Reading the interface of a minibinder against a NifU domain protein

The target is the NIF system FeS cluster assembly NifU C-terminal domain-containing protein of Peptoniphilus indolicus, or possibly one domain of it. Every structure and binding outcome here is predicted by computer rather than measured.

Target sequence: MSDKDLNIRVEDFIKSKVEPIISSHGGKINIKSIEDGVVTIALAGNCSYCPSAQITTEEIVKSKVVEEFKGEIIDVRLYTDISDKMWEYAKTFLRHE

Starting design: SLEKMEKEGPSEKEIFLEIMRLKEKARKSKKKLKINKRDAKRLARIHDRFAKKHAGASKKKRENIKLLHKLIIDLYQFIKEKMNN

Co-folded model of the target and the binder:
């Protein structure tokens, strides 16, 4: 089926053509989902604790994947798992102490 | 401000306030999204230094820094999505 085929093709492309570009920073790319032309990725390794490195890496991955899969993939995004509970906790930073 | 945080080092409160400020600016208007995106990346670099400085801090401090990391990524994704629409 086209969705399964697309997932396999995108994963293969990322592993073979994109991960080598970022490997100097020790990063690995895990695909979380591909839905409605949007690839959601998580970064593992040294990049995972550094938001600036994650942002730069996402931009590289997006550029390569969107160009390779023109007409099928429109965006690449970093996975985030922010719950309402986490957001409410973060608001306590405003009270500080 | 971003400049103050770069010069003097930020607090958790200052980083969170800047996340909220940038997100609100992006929500209100599409006209400065390129600048908002640049500012979010600047904030990400400020957070990187903050996290390195506090690598040996308490578990609670480290978890707060980790949450701020996720919120910065969320901010960046919000700005990008707004730019695509």
């Amino acid at each position: 089926m086209s969705d399964k085929d697309l997932n396999i093709r995108v994963e293969d492309f990322i592993k073979s053509k994109v991960e080598p570009i970022i490997s100097s920073h020790g990063g690995k790319i895990n695909i979380k989902s591909i839905e409605d032309g949007v690839v959601t990725i998580a970064l593992a390794g040294n990049c995972s604790y550094c938001p600036s490195a994650q942002i730069t890496t996402e931009e590289i991955v997006k550029s390569k994947v969107v160009e390779e899969f023109k007409g099928e993939i429109i965006d690449v995004r970093l996975y985030t798992d922010i719950s309402d509970k986490m957001w409410e906790y973060a608001k306590t930073f405003l009270r500080h102490e | 401000s971003l400049e103050k945080m770069e010069k003097e080092g930020p607090s958790e409160k200052e980083i969170f306030l800047e996340i909220m400020r940038l997100k609100e600016k992006a929500r209100k208007s599409k006209k400065k999204l390129k600048i908002n995106k640049r500012d979010a990346k600047r904030l990400a670099r400020i957070h990187d230094r903050f996290a390195k400085k506090h690598a040996g801090a308490s578990k609670k401090k480290r978890e707060n820094i980790k949450l701020l990391h996720k919120l910065i990524i969320d901010l960046y994704q919000f700005i990008k999505e707004k730019m695509n629409n």

The 85-residue binder meets the target with three helices. Helix 2 lies against the target's Trp87 to Leu94, helix 3 rests on its Pro51, Ser52 and Ile55, and helix 4 spans both patches and reaches the strand around its Arg77. All replacements are in the binder. Each mutant is made from, and compared with, the working design, meaning the best so far.

1. Problem: Say what Glu12Ala, His69Leu and Lys80Arg together do to the interaction. Solution: They are predicted to loosen it greatly, leaving no reliable pose. Glu12 only grazes target Phe93, but His69 packs on target Tyr49, Cys50 and Pro51 and hydrogen-bonds to Gln54, while Lys80 pairs with target Glu58. Leucine cannot make histidine's hydrogen bond, though no single replacement can be blamed.

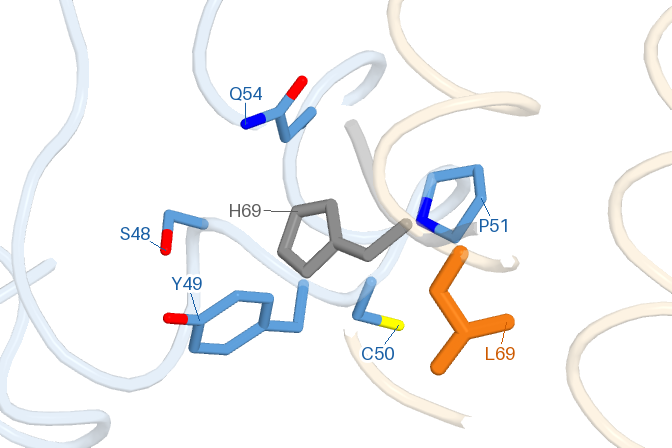
His69Leu beside target Tyr49, Cys50, Pro51 and Gln54, with the old side chain gray, the new one orange and target residues blue. The close-ups each come from a single predicted structure, whose polar contacts are dashed; the text counts only contacts that most of the models share.

2. Problem: Summarise the binding consequence of Asp48Glu. Solution: Predicted binding is much reduced, and the complex becomes uncertain. Asp48, in helix 3, sits against target Cys50 and hydrogen-bonds to Ser52. Glutamate keeps the charge, so its extra length probably spoils a close fit.

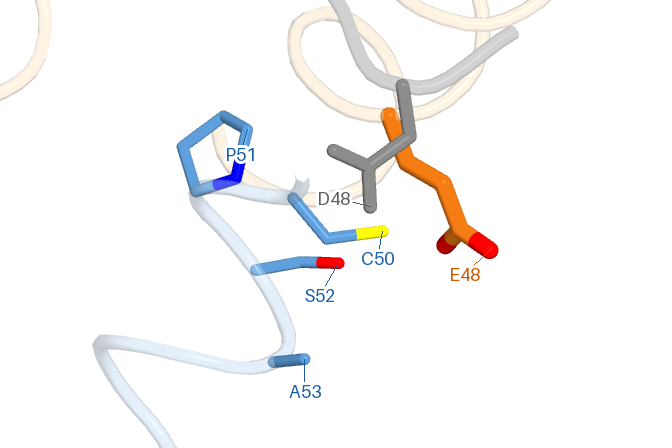
Asp48Glu laid onto the earlier pose, near target Cys50, Pro51, Ser52 and Ala53.

3. Problem: Would Arg45Asn, Ile73Ala and Gln77Tyr together help or hurt? Solution: Hurt badly, by prediction; no convincing placement emerges. Arg45 just brushes target Ser52, Gln77 hydrogen-bonds to target Glu58, and Ile73 nestles among target Pro51, Ile55, Leu78 and Thr80. Alanine could leave a cavity there, but the three effects are not separated.

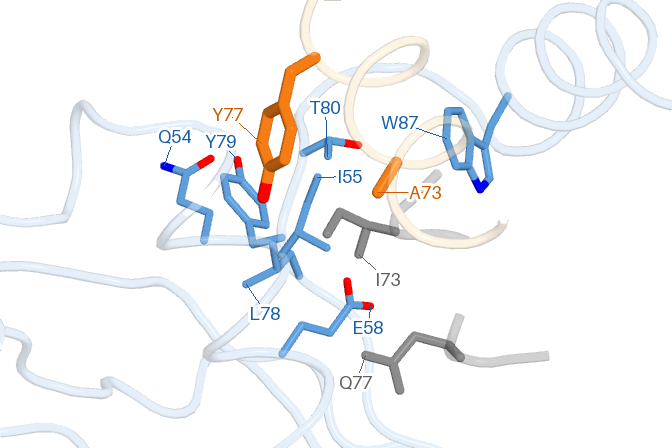
Ile73Ala and Gln77Tyr with target Ile55, Glu58, Leu78 and Thr80.

4. Problem: Does the binder bind better with Lys41Asp? Solution: No, it is expected to bind worse. Lys41, in helix 3, lies on target Ile55 and forms a salt bridge with Glu59. Aspartate loses the bridge and hardly reaches Ile55. New contacts from binder Ile65 and Lys66 to target Tyr49 apparently cannot compensate.

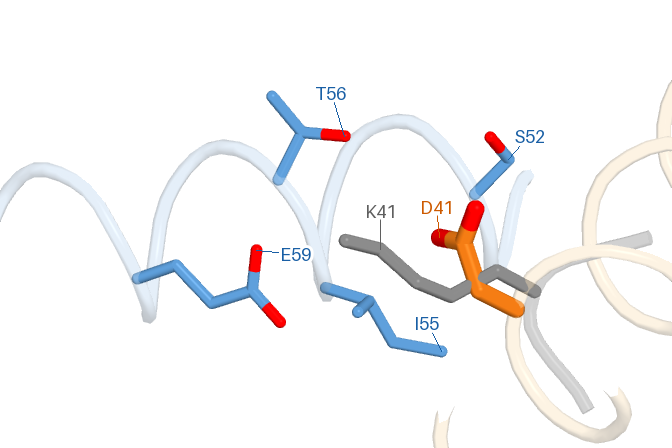
Lys41Asp near target Ile55 and Glu59.

5. Problem: True or false: Tyr76Gln would boost affinity. Solution: False; predicted affinity falls sharply, with no trustworthy pose. Tyr76, in helix 4, covers target Ile55 and hydrogen-bonds to Glu59. Glutamine can also donate hydrogen bonds, so the ring's reach and broad packing surface are likely what is missed.

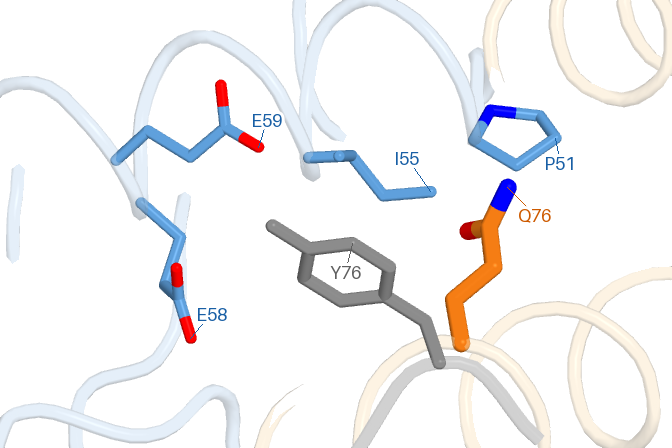
Tyr76Gln laid onto the earlier pose, near target Ile55, Glu58 and Glu59.

6. Problem: Say what Leu67Tyr, His69Leu and Lys80Tyr together do to the interaction. Solution: The modelled interaction loosens drastically and has no settled arrangement. Leu67 fits among target Met86, Tyr89, Ala90 and Phe93, where tyrosine may be too bulky. The other replacements remove the groups that bond to target Gln54 and Glu58, so any of the three could be responsible.

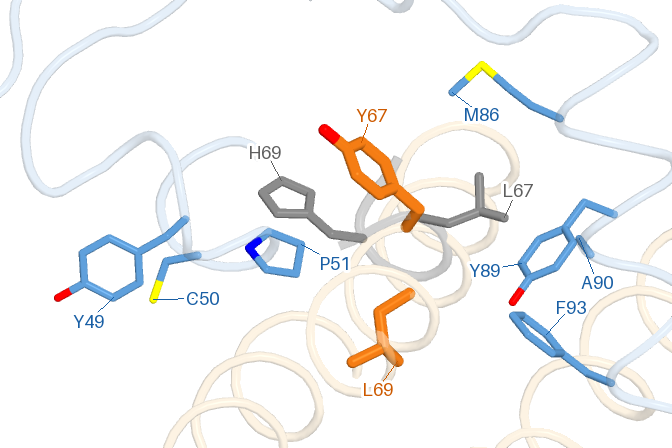
His69Leu and Leu67Tyr laid onto the earlier pose, with target Tyr49, Pro51, Met86, Tyr89 and Phe93.

7. Problem: Summarise the binding consequence of His47Asp. Solution: Computed binding is greatly reduced, and the binder cannot be placed with confidence. His47, in helix 3, rests on target Pro51. A small charged carboxylate is presumably a poor substitute for a flat ring against proline's nonpolar surface.

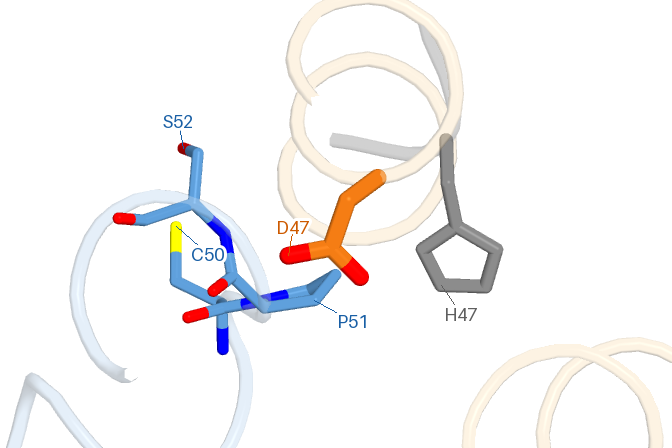
His47Asp laid onto the earlier pose, near target Cys50, Pro51 and Ser52.

8. Problem: Would Ala44Tyr, Lys60Tyr and Leu67Ile together help or hurt? Solution: They are predicted to hurt severely, leaving the pose unresolved. Ala44 sits close against target Pro51 and Ser52, while Lys60 skims target Tyr89. Isoleucine keeps Leu67's hydrophobicity but presents a different shape to target Met86 and Phe93. Crowding at position 44 is one possible cause.

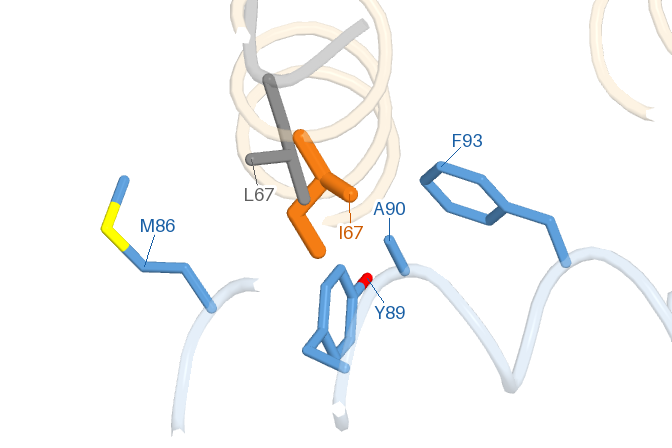
Leu67Ile laid onto the earlier pose, among target Met86, Tyr89, Ala90 and Phe93.

9. Problem: Does the binder bind better with Asn64Tyr? Solution: No, about the same in the prediction. In helix 4, tyrosine trades asparagine's hydrogen bond with target Tyr89 for packing on Ala90, and still touches Phe93. Binder Lys23 gains target Trp87, while binder Phe16 and Leu68 lose Phe93. Gains and losses seem to cancel, and Asn64 stays.

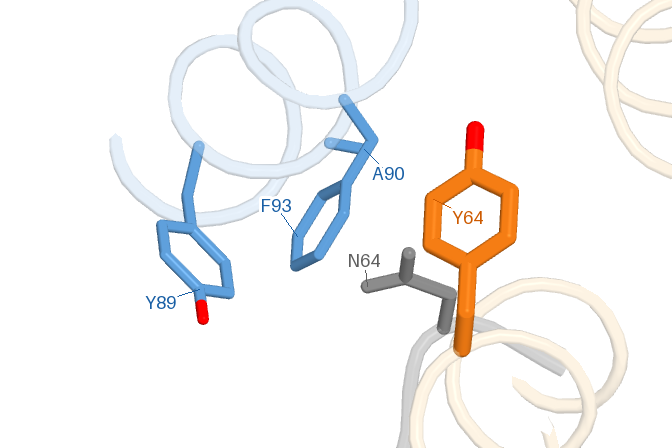
Asn64Tyr beside target Tyr89, Ala90 and Phe93.

10. Problem: True or false: Ile73Thr would boost affinity. Solution: False; computed affinity drops steeply, and no dependable complex appears. Threonine is branched like isoleucine but smaller and polar. The largely nonpolar pocket of target Pro51, Ile55, Leu78 and Thr80 probably needs fuller hydrophobic filling, which also fits the mutant containing Ile73Ala.

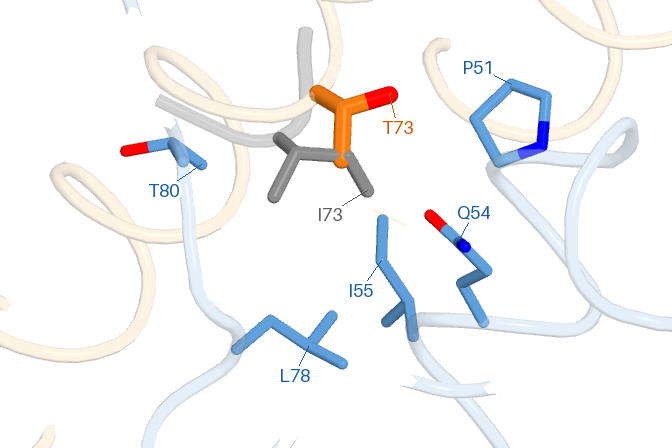
Ile73Thr laid onto the earlier pose, among target Pro51, Ile55, Leu78 and Thr80.

11. Problem: Say what Asp74Glu does to the interaction. Solution: It loosens the predicted interaction. Asp74, in helix 4, packs on target Ile82; glutamate instead hydrogen-bonds to Thr80 and touches Trp87. Binder Ile19 and Lys23 also reach Trp87, but binder Asn64 loses its hold on target Tyr89. The longer side chain may shift the binder unfavorably.

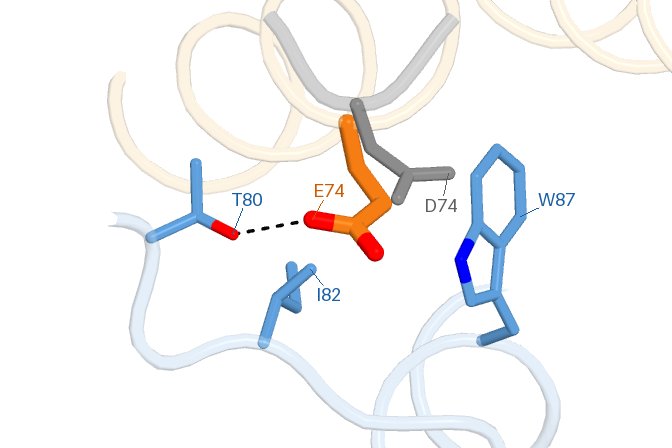
Asp74Glu with target Thr80, Ile82 and Trp87.

12. Problem: Summarise the binding consequence of Ala44Phe. Solution: Expected binding is far weaker, without a credible pose. Alanine's methyl group already meets target Pro51 and Ser52. As with the mutant containing Ala44Tyr, an aromatic ring would likely push helix 3 away from the target.

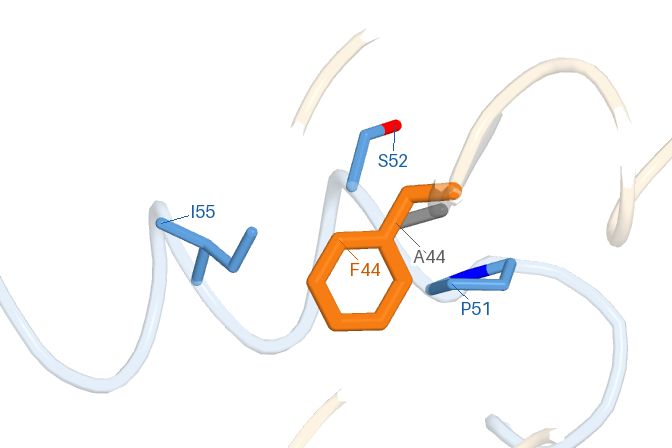
Ala44Phe near target Pro51, Ser52 and Ile55.

13. Problem: Would Lys60Ile help or hurt? Solution: Hurt a great deal, according to the prediction, which finds no secure placement. Lys60, in helix 4, has only a glancing contact with target Tyr89, too little to explain the loss. Lysine's charge or its preference for helices may matter.

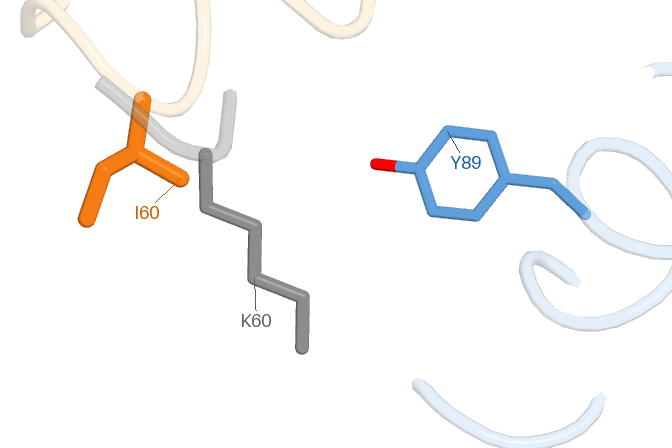
Lys60Ile near target Tyr89.

14. Problem: Does the binder bind better with Glu12Pro? Solution: Yes, predicted binding is better, and this mutant becomes the working design. Both residues merely graze target Phe93, while binder Asn64 and Gln77 lose packing on target Tyr89 and Arg77, respectively. The contacts do not explain the gain. Proline may steady the start of helix 2 in a way alanine would not.

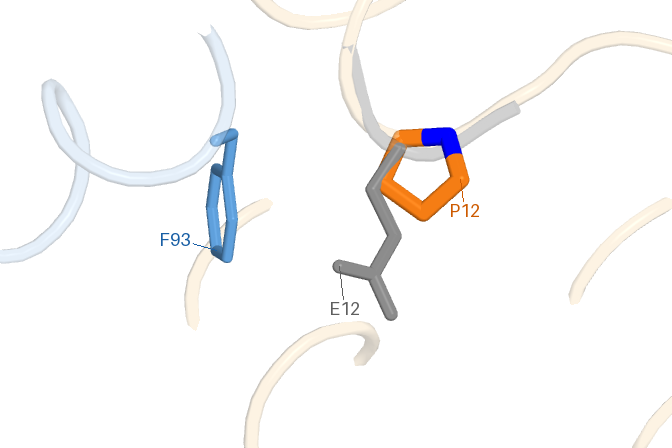
Glu12Pro near target Phe93.

15. Problem: True or false: Lys60Gly would boost affinity. Solution: False; modelled affinity plunges, and the pose is in doubt. The faint touch on target Tyr89 again explains little. Glycine, isoleucine and tyrosine all remove a positive charge and favor helices less than lysine, so the cause could lie within the binder.

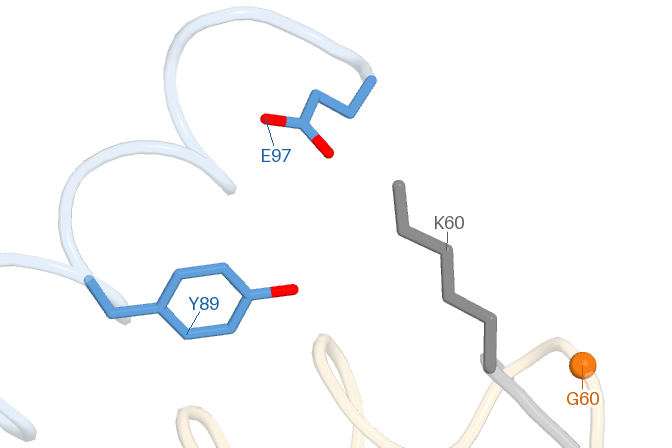
Lys60Gly laid onto the earlier pose, near target Tyr89 and Glu97.

16. Problem: Say what Glu81Gln does to the interaction. Solution: It is expected to loosen it. In the working design, Glu81, late in helix 4, only just reaches target Arg77. Glutamine packs against that arginine but carries no charge. The contacts offer no clear reason for the decline.

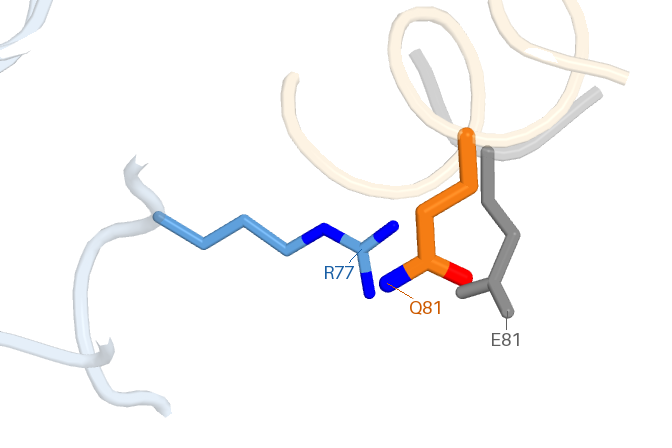
Glu81Gln beside target Arg77.

17. Problem: Summarise the binding consequence of Gln77Glu. Solution: Predicted binding is enhanced, and Glu77 joins Pro12 in the working design. Glutamine hydrogen-bonds to target Glu58, whereas glutamate packs on target Arg77 and Leu78 and hydrogen-bonds to the Leu78 backbone. This grip on the strand seems to outweigh the like charge of nearby Glu58.

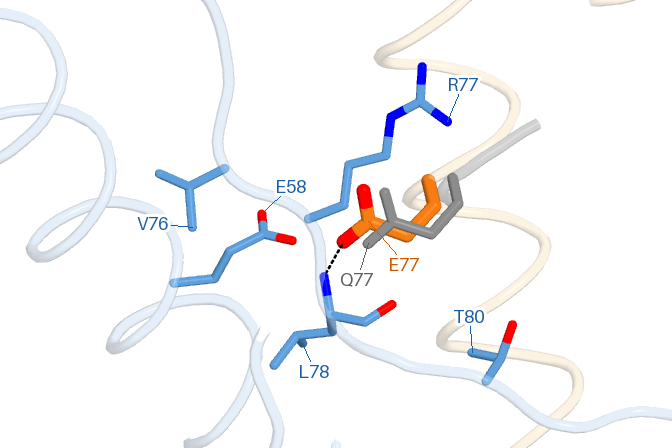
Gln77Glu with target Glu58, Arg77 and Leu78.

18. Problem: Would Lys37Leu, Ile65Ala and Asp74Asn together help or hurt? Solution: Help, by prediction, and all three enter the working design. Position 37 makes no lasting target contact either way. Ala65 packs on target Tyr49, which Ile65 does not steadily touch. Asn74 keeps target Ile82 and adds packing and a hydrogen bond with Thr80, without glutamate's extra length. Binder Asp48 trades a hydrogen bond to target Ser52 for one to the Ala53 backbone and gains Pro51; binder Arg45 settles on Ser52, and binder Met20 leaves target Trp87. The credit belongs to the set.

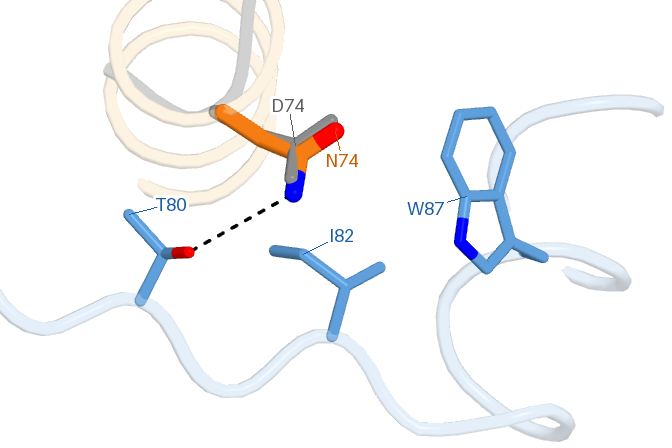
Asp74Asn with target Thr80, Ile82 and Trp87.

19. Problem: Does the binder bind better with Glu81Lys? Solution: No, computed binding is about the same, so Glu81 stays. Glutamate now forms a salt bridge with target Arg77; lysine packs on that arginine despite their like charges. The bridge appears dispensable here, so charge alone does not readily explain the Glu81Gln result in the earlier design.

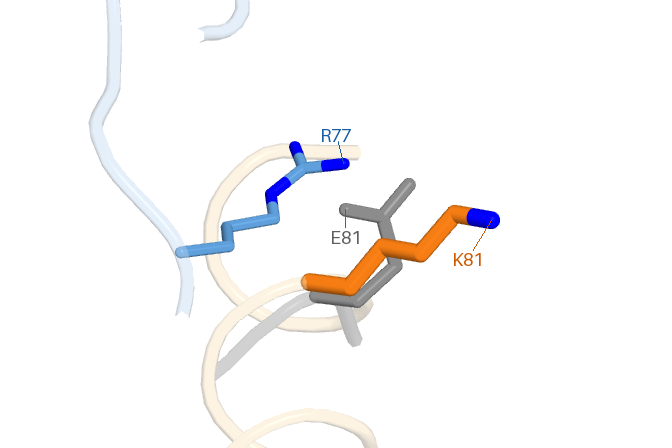
Glu81Lys beside target Arg77.

The best design overall is mutant 18, carrying Glu12Pro, Lys37Leu, Ile65Ala, Asp74Asn and Gln77Glu. Its interface is modelled with confidence, and its predicted binding is far better than the starting design's.

Final design: SLEKMEKEGPSPKEIFLEIMRLKEKARKSKKKLKINLRDAKRLARIHDRFAKKHAGASKKKRENAKLLHKLIINLYEFIKEKMNN

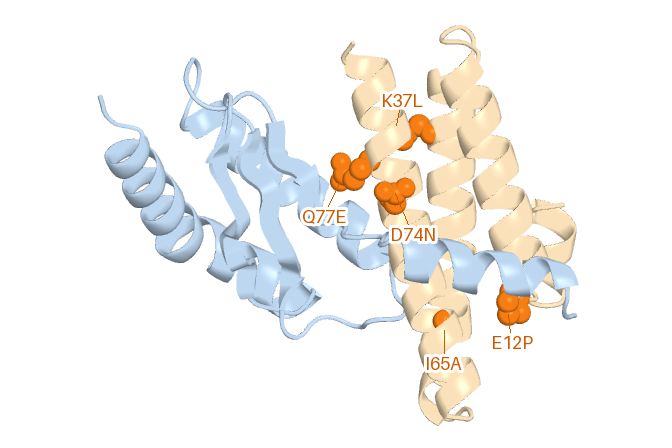
The final complex, with the target pale blue, the binder pale orange and side chains that differ from the start as orange spheres.

What does this target want from a binder? Around target Pro51, the predictions favor a close fit: a small side chain at binder position 44, histidine's ring at 47, a short aspartate at 48 and a full hydrophobic side chain at 73. Near target Ile55 and Glu59, they favor positive Lys41 and aromatic Tyr76. Along the target's strand and the following loop, they favor hydrogen-bonding partners: Glu77 and, as part of a set, Asn74.

Binder Phe16, Leu67 and Leu71 cover the nonpolar face running from target Ile82 to Leu94, while His69 and Lys80 supply polar bonds, although none is tested alone. Pro12 and Lys60 are favored despite little contact, and position 64 accepts asparagine or tyrosine.

The predictions argue against aromatic bulk at 44, acids at 41 or 47, longer acids at 48 or 74, a smaller polar residue at 73 or 76, glutamine at 81, and isoleucine or glycine at 60.